# Side-chain substitutions in a minibinder against Cas2

A tryptophan on a β-strand marks the binding site on the CRISPR-associated endoribonuclease Cas2 from Chlorobaculum tepidum. All structures here are computer-generated, and every binding effect is predicted from them rather than measured.

Target sequence: MLVLVTYDVNTETPAGRRRLRRIAKTCQNYGQRVQFSVFECNVDPAQWVKLRSKLLNEMDPKLDSLRFYFLGSNWQGRVEHEGAKEPRDLEGTLIL

Starting 64-residue binder: SIMRMYLIFFKDGTFYLVPQSEAKRVAGEKPPLALAMIEAESEEDLIRKVALTIAKIDKLFRKQ

Modelled complex:
């Protein structure tokens, strides 16, 4: 299964900078960097359970956020949000 | 040959990558949260461009 892992880690403190390094290293063990805080992880269900669990243990849910974009079969997908500040409900459609 | 695909996100957290022939139907069922057109030269190129497009959308939704 293909999962895009995105994160926003608060780095105002040394502890936060350490969380960023650990989260990035964890992602590197399971996938390839696409952008600074975005990884593409091609994992089986067992690997996903381990990856998700480790990332959730490394984050601070009061300060950090993780989002997971699951690219399923038939190009259907789902988004999961963990941690601080969920995205706002925007009026209208973002067109790119 | 170029593949033209549409990445369509909805508020319930579902999203779809569909060919042009399906885009109007999928986007018309309910108001999309986001919509992007992606042109790619291969399936590998498509997957990479989807990832970059999701990264851009994700960054925009994280702001504010």
């Amino acid at each position: 299964m293909l999962v895009l892992v995105t994160y926003d880690v608060n780095t105002e403190t040394p502890a936060g900078r350490r969380r960023l390094r650990r989260i990035a290293k964890t992602c590197q063990n399971y996938g390839q960097r696409v952008q600074f805080s975005v990884f593409e992880c091609n994992v089986d269900p067992a690997q996903w359970v381990k990856l998700r669990s480790k990332l959730l243990n490394e984050m601070d849910p009061k300060l950090d956020s993780l989002r997971f974009y699951f690219l399923g079969s038939n190009w259907q997908g789902r988004v999961e949000h963990e941690g601080a500040k969920e995205p706002r409900d925007l009026e209208g459609t973002l067109i790119l | 040959s170029i593949m033209r695909m549409y990445l369509i996100f909805f508020k319930d957290g579902t999203f779809y990558l569909v060919p042009q022939s399906e885009a109007k139907r999928v986007a018309g069922e309910k108001p999309p949260l986001a919509l992007a057109m992606i042109e790619a030269e291969s399936e590998e190129d498509l997957i990479r461009k989807v990832a970059l497009t999701i990264a851009k959308i994700d960054k925009l939704f994280r702001k504010q």

The binder's second strand pairs with the target from that tryptophan, Trp75, to Val79. Its third strand pairs with the target's tail at Leu94 and Leu96, and its second helix lies across the target's sheet. Each variant is made from the incumbent, the best design so far, and compared with it.

## Y16V/L35Y/I54M/R62N

Q: Would you expect Y16V/L35Y/I54M/R62N to destabilise the complex?

A: Yes, it is predicted to be far less stable. Binder Arg62 hydrogen-bonds to target Thr6 and Ser65 and lies against Tyr7, Asp8 and Arg67. The shorter asparagine only bonds to Arg67. That lost reach may outweigh the packing gained by binder Tyr35 and Met54, although no substitution is isolated.

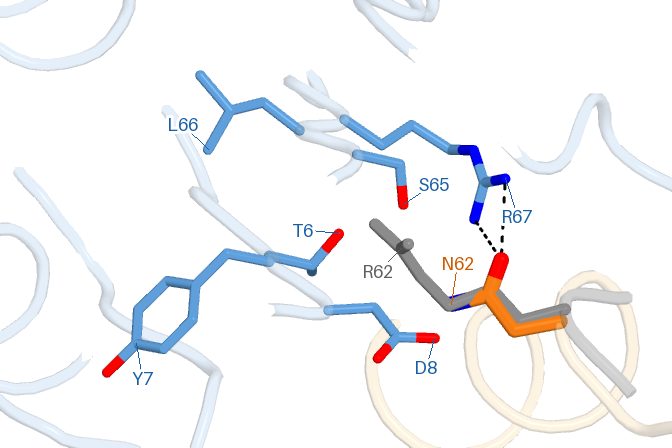
R62N near target Thr6, Ser65 and Arg67, with the old side chain gray, the new one orange and target residues blue. In every panel, a dashed line is a polar contact in that particular model; some don't hold up in repeat predictions, and the text doesn't count them.

## G13D/A51V/I54L/L60I

Q: Could G13D/A51V/I54L/L60I strengthen binding?

A: No, predicted binding falls sharply. In the incumbent, binder Ala51 and Ile54 both rest on target Leu4, so reshaping them together may disturb the seating of the helix. The variant cannot be placed reliably, leaving that idea unconfirmed.

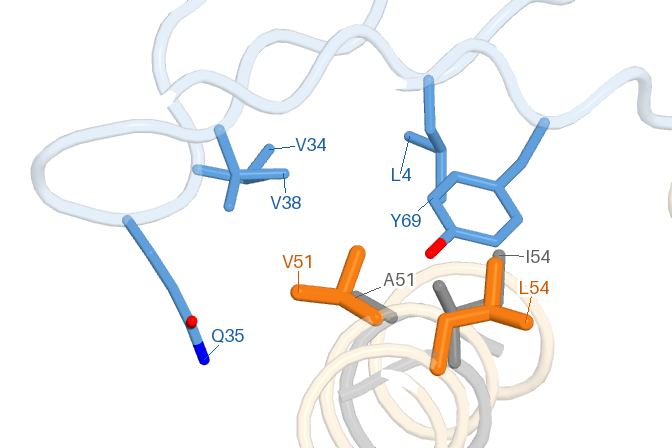
A51V and I54L near target Leu4, Val34 and Tyr69, with the old binder overlaid on the new pose.

## G13D/Y16R/K63A

Q: Is G13D/Y16R/K63A a gain, a loss or neutral for binding?

A: A slight predicted gain, and it becomes the incumbent. Binder Asp13 keeps the backbone hydrogen bond to target Val79, Arg16 replaces tyrosine against target Gln76, and position 63 makes no lasting contact either way. These unchanged contacts do not explain the gain, though binder Ile54 now also reaches target Leu71.

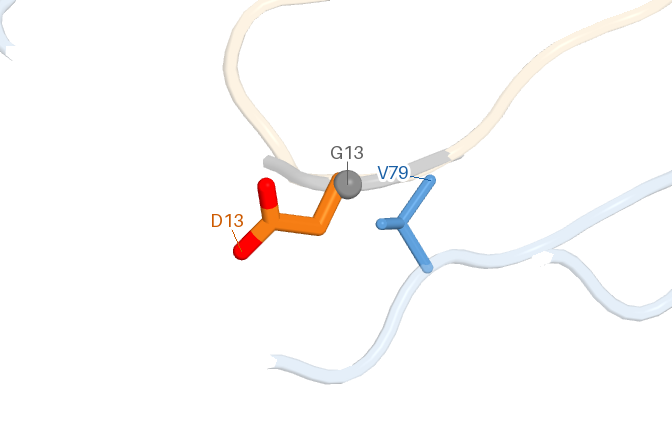
G13D beside target Val79.

## T14Q/R16H/P32L/I54M

Q: Would T14Q/R16H/P32L/I54M make the complex less stable?

A: Yes, the computed loss is large. The incumbent sets Pro32 against target Thr93 and Ile54 among target Leu4, Tyr69 and Leu71. The variant has no dependable pose to compare. Both variants carrying Met54 fare badly, but each has other substitutions.

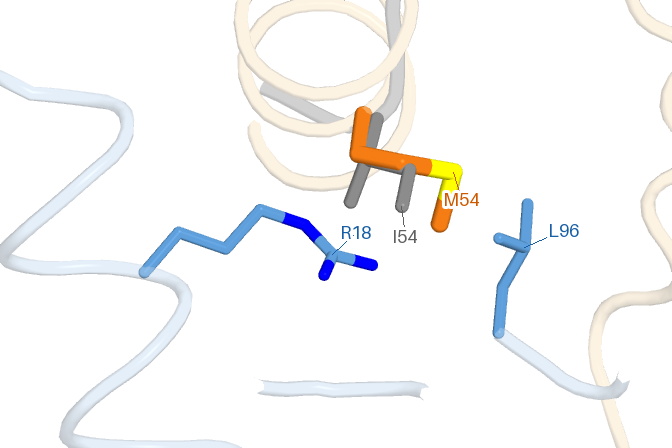
I54M with target Arg18 and Leu96, the old binder superimposed on the new pose.

## D13E/L17V/P32V/I54L

Q: Could D13E/L17V/P32V/I54L boost affinity?

A: No, predicted affinity drops. Binder Glu13 adds a salt bridge to target Arg67, and both valines preserve their predecessors' contacts. Binder Leu54, however, keeps target Tyr69 while losing Leu4 and Leu71. Thinner packing may contribute, and a new charge pair evidently does not guarantee improvement.

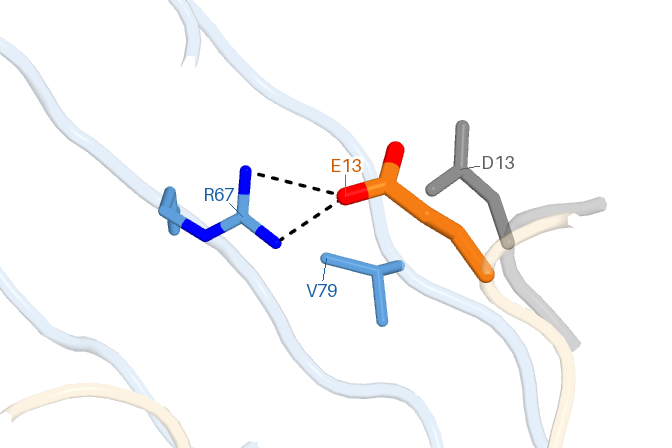
D13E with target Arg67 and Val79.

## A34I

Q: Does A34I count as a gain, a loss or neutral?

A: A slight gain in predicted binding, so it is carried forward. On the binder's third strand, Ala34 touches target Leu94, whereas isoleucine reaches Leu90 and Leu96. A larger, β-branched side chain suits a strand and probably covers this leucine-rich tail better.

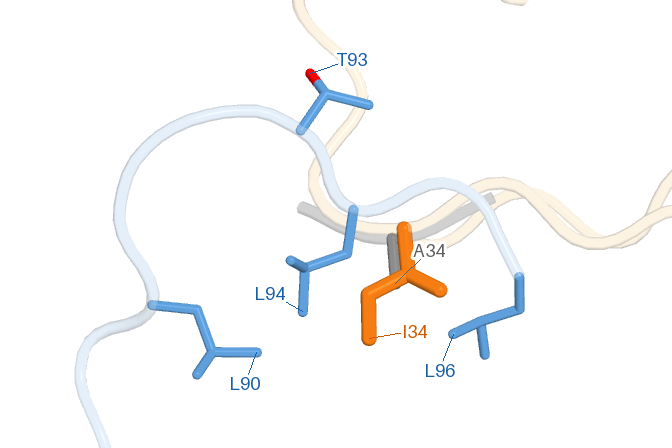
A34I among target Leu90, Thr93, Leu94 and Leu96.

## F15N/L33F/A55L

Q: Do you expect F15N/L33F/A55L to destabilise the complex?

A: Yes, modelled stability falls steeply. Binder Phe15 spreads over target Tyr69, Leu71, Gly77, Arg78 and Val79, while asparagine holds only Gly77. Binder Phe33 and Leu55 retain the existing partners, making loss of the aromatic ring from a largely hydrophobic patch the likeliest cause.

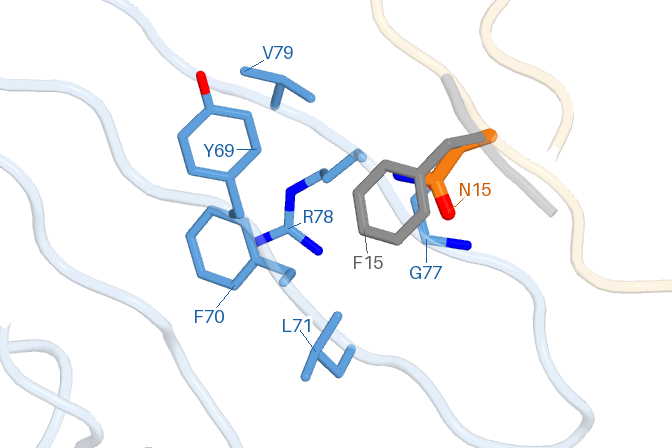
F15N with target Tyr69, Leu71, Gly77 and Val79.

## L35R

Q: Could L35R tighten the binder's hold?

A: No, binding is predicted to be far weaker. Binder Leu35 pairs through its backbone with target Leu94 and Leu96, and with arginine no trustworthy pose emerges. Arginine could form the same backbone bonds, so its long, charged side chain presumably disturbs either the hydrophobic surroundings or the binder's own fold.

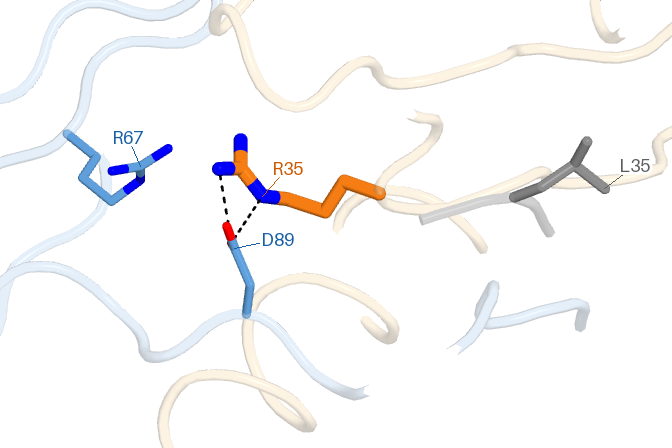
L35R with target Arg67 and Asp89, the old binder overlaid on the new pose.

## P32L/L33F/R62I

Q: Which label fits P32L/L33F/R62I: gain, loss or neutral?

A: A predicted loss. Binder Ile62 touches target Asp8 and Arg67 but cannot replace arginine's hydrogen bonds to Thr6 and Ser65. Binder Leu32 also gives up a backbone bond to target Thr93. Either missing polar link could contribute.

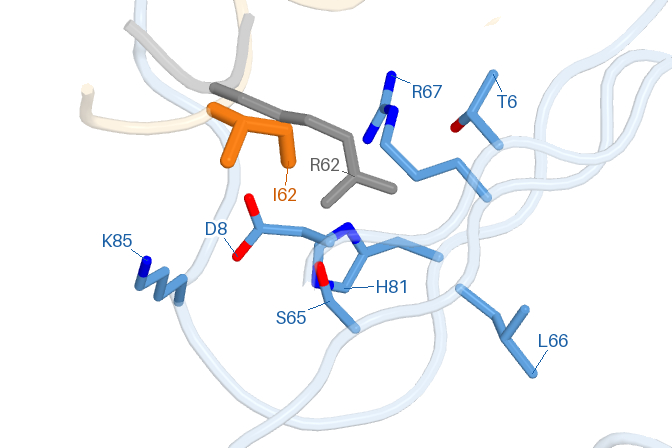
R62I near target Thr6, Asp8, Ser65 and Arg67.

## L52E/A55S/D58M

Q: Would L52E/A55S/D58M loosen the complex?

A: Yes, the predicted destabilisation is severe. Binder Asp58 hydrogen-bonds to target Thr6 and Tyr69 and forms a salt bridge with Arg67, whereas methionine merely leans on Thr6. That lost network is the leading suspect, though binder Ser55 also loses target Val38 and Glu52 brings a charge against target Gln35.

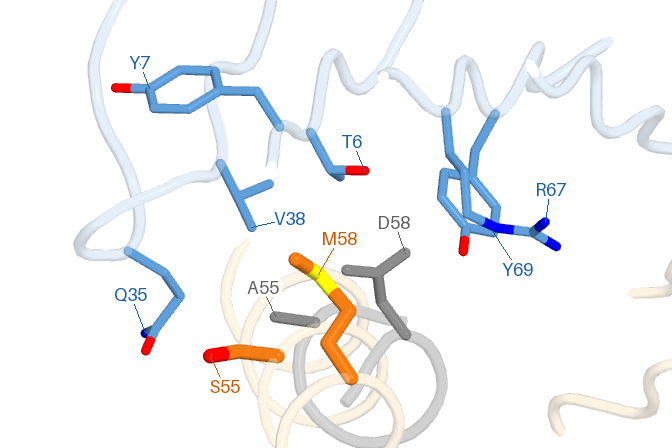
D58M and A55S with target Thr6, Val38, Arg67 and Tyr69.

## D13Y/L33W/L35S

Q: Might D13Y/L33W/L35S improve binding?

A: No, computed binding is much worse. All three binder positions take part in strand pairing, 13 with target Val79, and 33 and 35 with the tail. The variant's placement is too uncertain to show why it suffers, but the result fits a need for leucine at 35.

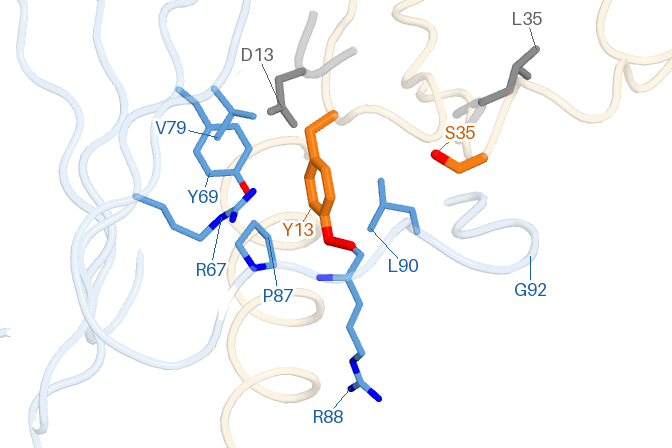
D13Y and L35S with target Arg67, Val79 and Leu90.

## I47R/A51V/L60I/F61L

Q: Is I47R/A51V/L60I/F61L a gain, a loss or neutral?

A: A predicted gain, and it takes over as incumbent. Binder Arg47 stays against target Trp75 and adds a salt bridge to Glu40, a good match for a hydrocarbon stem with a charged tip. Binder Val51 keeps target Leu4 and Val34, and Ile60 adds target Leu94 to Leu96. Binder Leu61 retains only target Pro87. No single substitution can claim the credit, but A51V and L60I are clearly tolerable in this company.

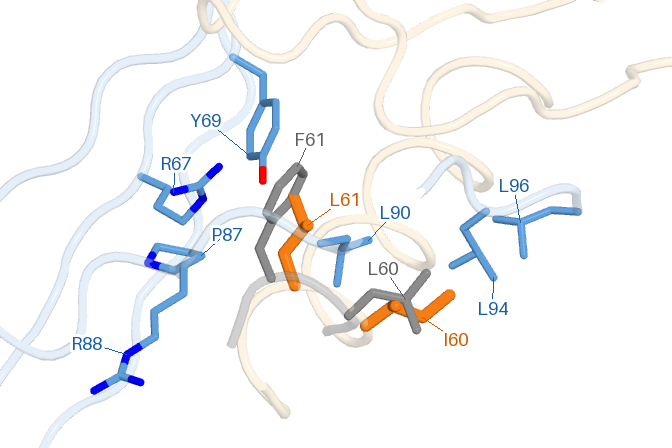
F61L and L60I near target Pro87, Leu90, Leu94 and Leu96.

## L17V/Q20E/P32V/I54L

Q: Would you expect L17V/Q20E/P32V/I54L to weaken the complex?

A: No, predicted stability is about the same, and the incumbent stays. The valines preserve contacts, and binder Glu20 has no regular target partner. Binder Leu54 again loses target Leu4 and Leu71, so that loss need not be costly. The earlier setback with three of these substitutions may instead reflect Glu13 or the different helix.

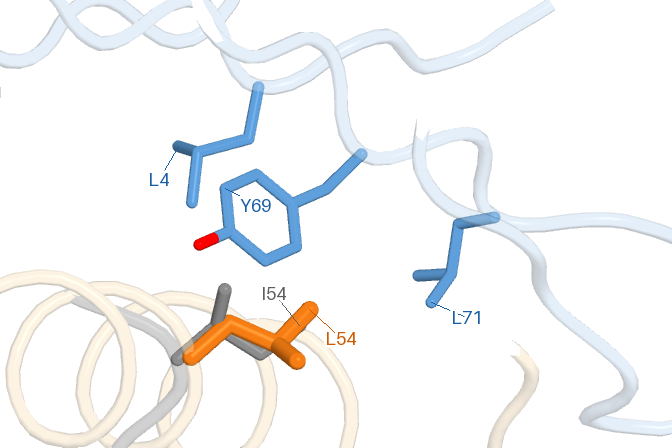
I54L with target Leu4, Tyr69 and Leu71.

## D13L/K59T/R62F

Q: Could D13L/K59T/R62F raise affinity?

A: No, modelled affinity declines. Binder Phe62 finds target His81, Glu86 and Pro87 but forfeits the hydrogen bonds to Thr6 and Ser65. Binder Leu13 adds packing against target Val79, while Thr59 loses only a faint touch on target Gln35. Added packing seems a poor exchange for arginine's polar network.

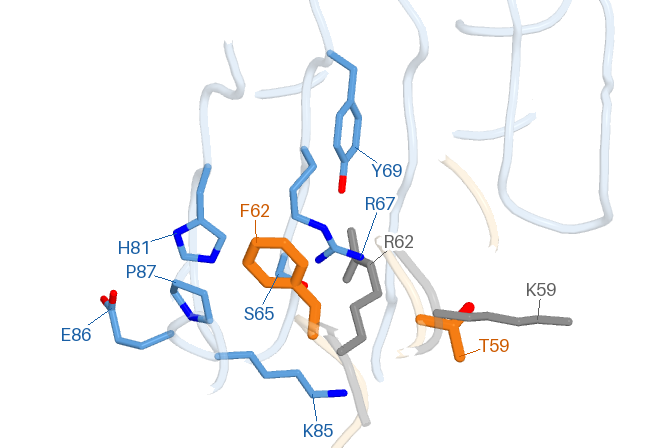
R62F and K59T with target Ser65, His81, Glu86 and Pro87.

## A55N

Q: How would you label A55N: gain, loss or neutral?

A: A loss in predicted binding. Binder Ala55 sits against target Val38, whereas asparagine only grazes Leu4, Val34, Gln35 and Val38. A bigger, polar group probably fits poorly where the helix approaches this mostly hydrophobic surface.

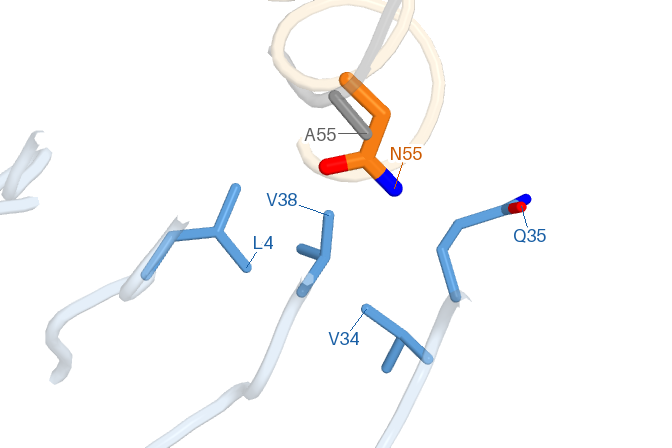
A55N beside target Leu4, Val34, Gln35 and Val38.

## L33R/I34A/V51I/I60L

Q: Should L33R/I34A/V51I/I60L destabilise the complex?

A: No, computed stability holds roughly level, leaving the incumbent in place. Binder Arg33 loses target Leu90 but keeps its backbone bond to Leu94. Binder Ala34 trades target Leu96 for Leu94, Ile51 additionally reaches target Glu40, and Leu60 keeps the same partners. Small gains and losses may cancel.

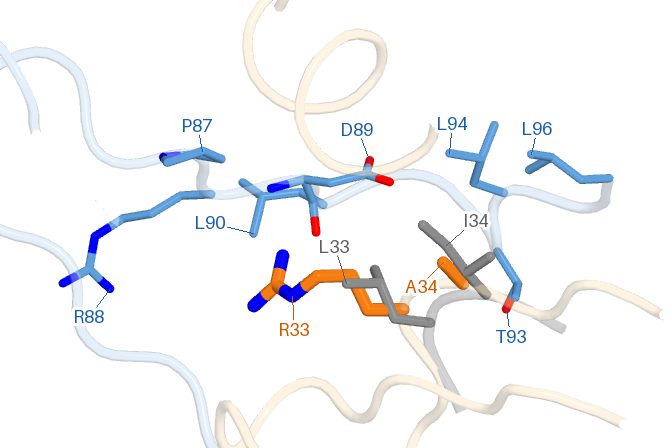
L33R and I34A near target Leu90, Leu94 and Leu96.

## L17V

Q: Could L17V alone boost binding?

A: No, predicted binding hardly moves, and the substitution is not kept. Either residue touches target Trp75 and hydrogen-bonds to its backbone, suggesting that the smaller hydrophobic side chain is enough.

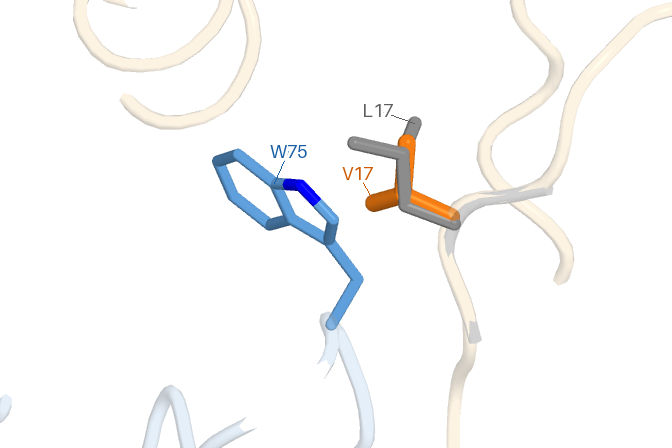
L17V against target Trp75.

## L17V/M37Y/V50T/I60L

Q: Is L17V/M37Y/V50T/I60L a gain, a loss or neutral?

A: Neutral by prediction, so the incumbent remains. Binder Val17 and Tyr37 maintain backbone bonds to target Trp75 and Leu96, respectively. Binder Thr50 only brushes target Trp75, and Leu60 loses target Leu94. With the strand pairing intact, these small packing losses appear tolerable.

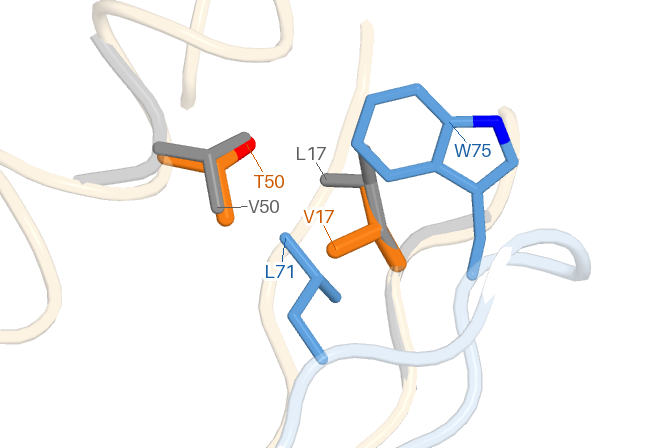
L17V and V50T near target Leu71 and Trp75.

## What this target wants from a binder

The best design overall carries G13D/Y16R/A34I/I47R/A51V/L60I/F61L/K63A and is predicted to bind far better than the start, with a confidently modelled interface.

Final sequence: SIMRMYLIFFKDDTFRLVPQSEAKRVAGEKPPLILAMIEAESEEDLRRKVVLTIAKIDKILRAQ

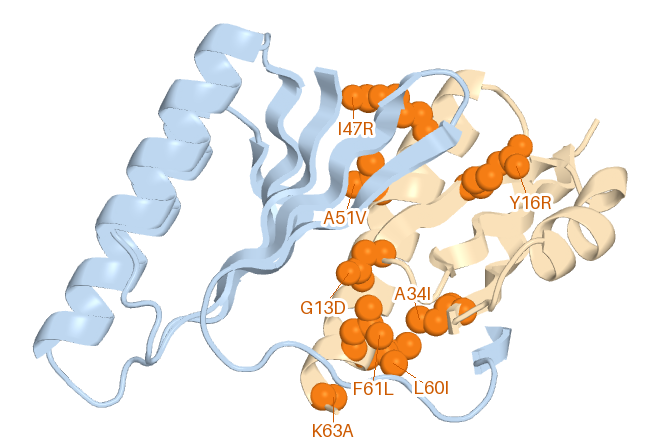
The final complex, with the target pale blue, the binder pale orange and side chains that differ from the start as orange spheres.

The predictions favor a binder that pairs strands with two target segments, Trp75 to Val79 and Leu94 to Leu96, and backs that pairing with hydrophobic side chains. On the binder, that means aromatic Phe15, leucine or valine at 17, Leu35 and, by a small margin, Ile34.

Along the binder's second helix, they favor Asp58 and Arg62 for the polar patch around target Thr6, Ser65 and Arg67, hydrophobic residues at 51 and 54, and a small Ala55. Binder Arg47, reaching target Glu40, is favored as part of a set with Val51, Ile60 and Leu61.

They argue most directly against arginine at binder position 35 and asparagine at 55. Variants that replace binder Phe15, Asp58 or Arg62 also fare worse, although those substitutions always come with others.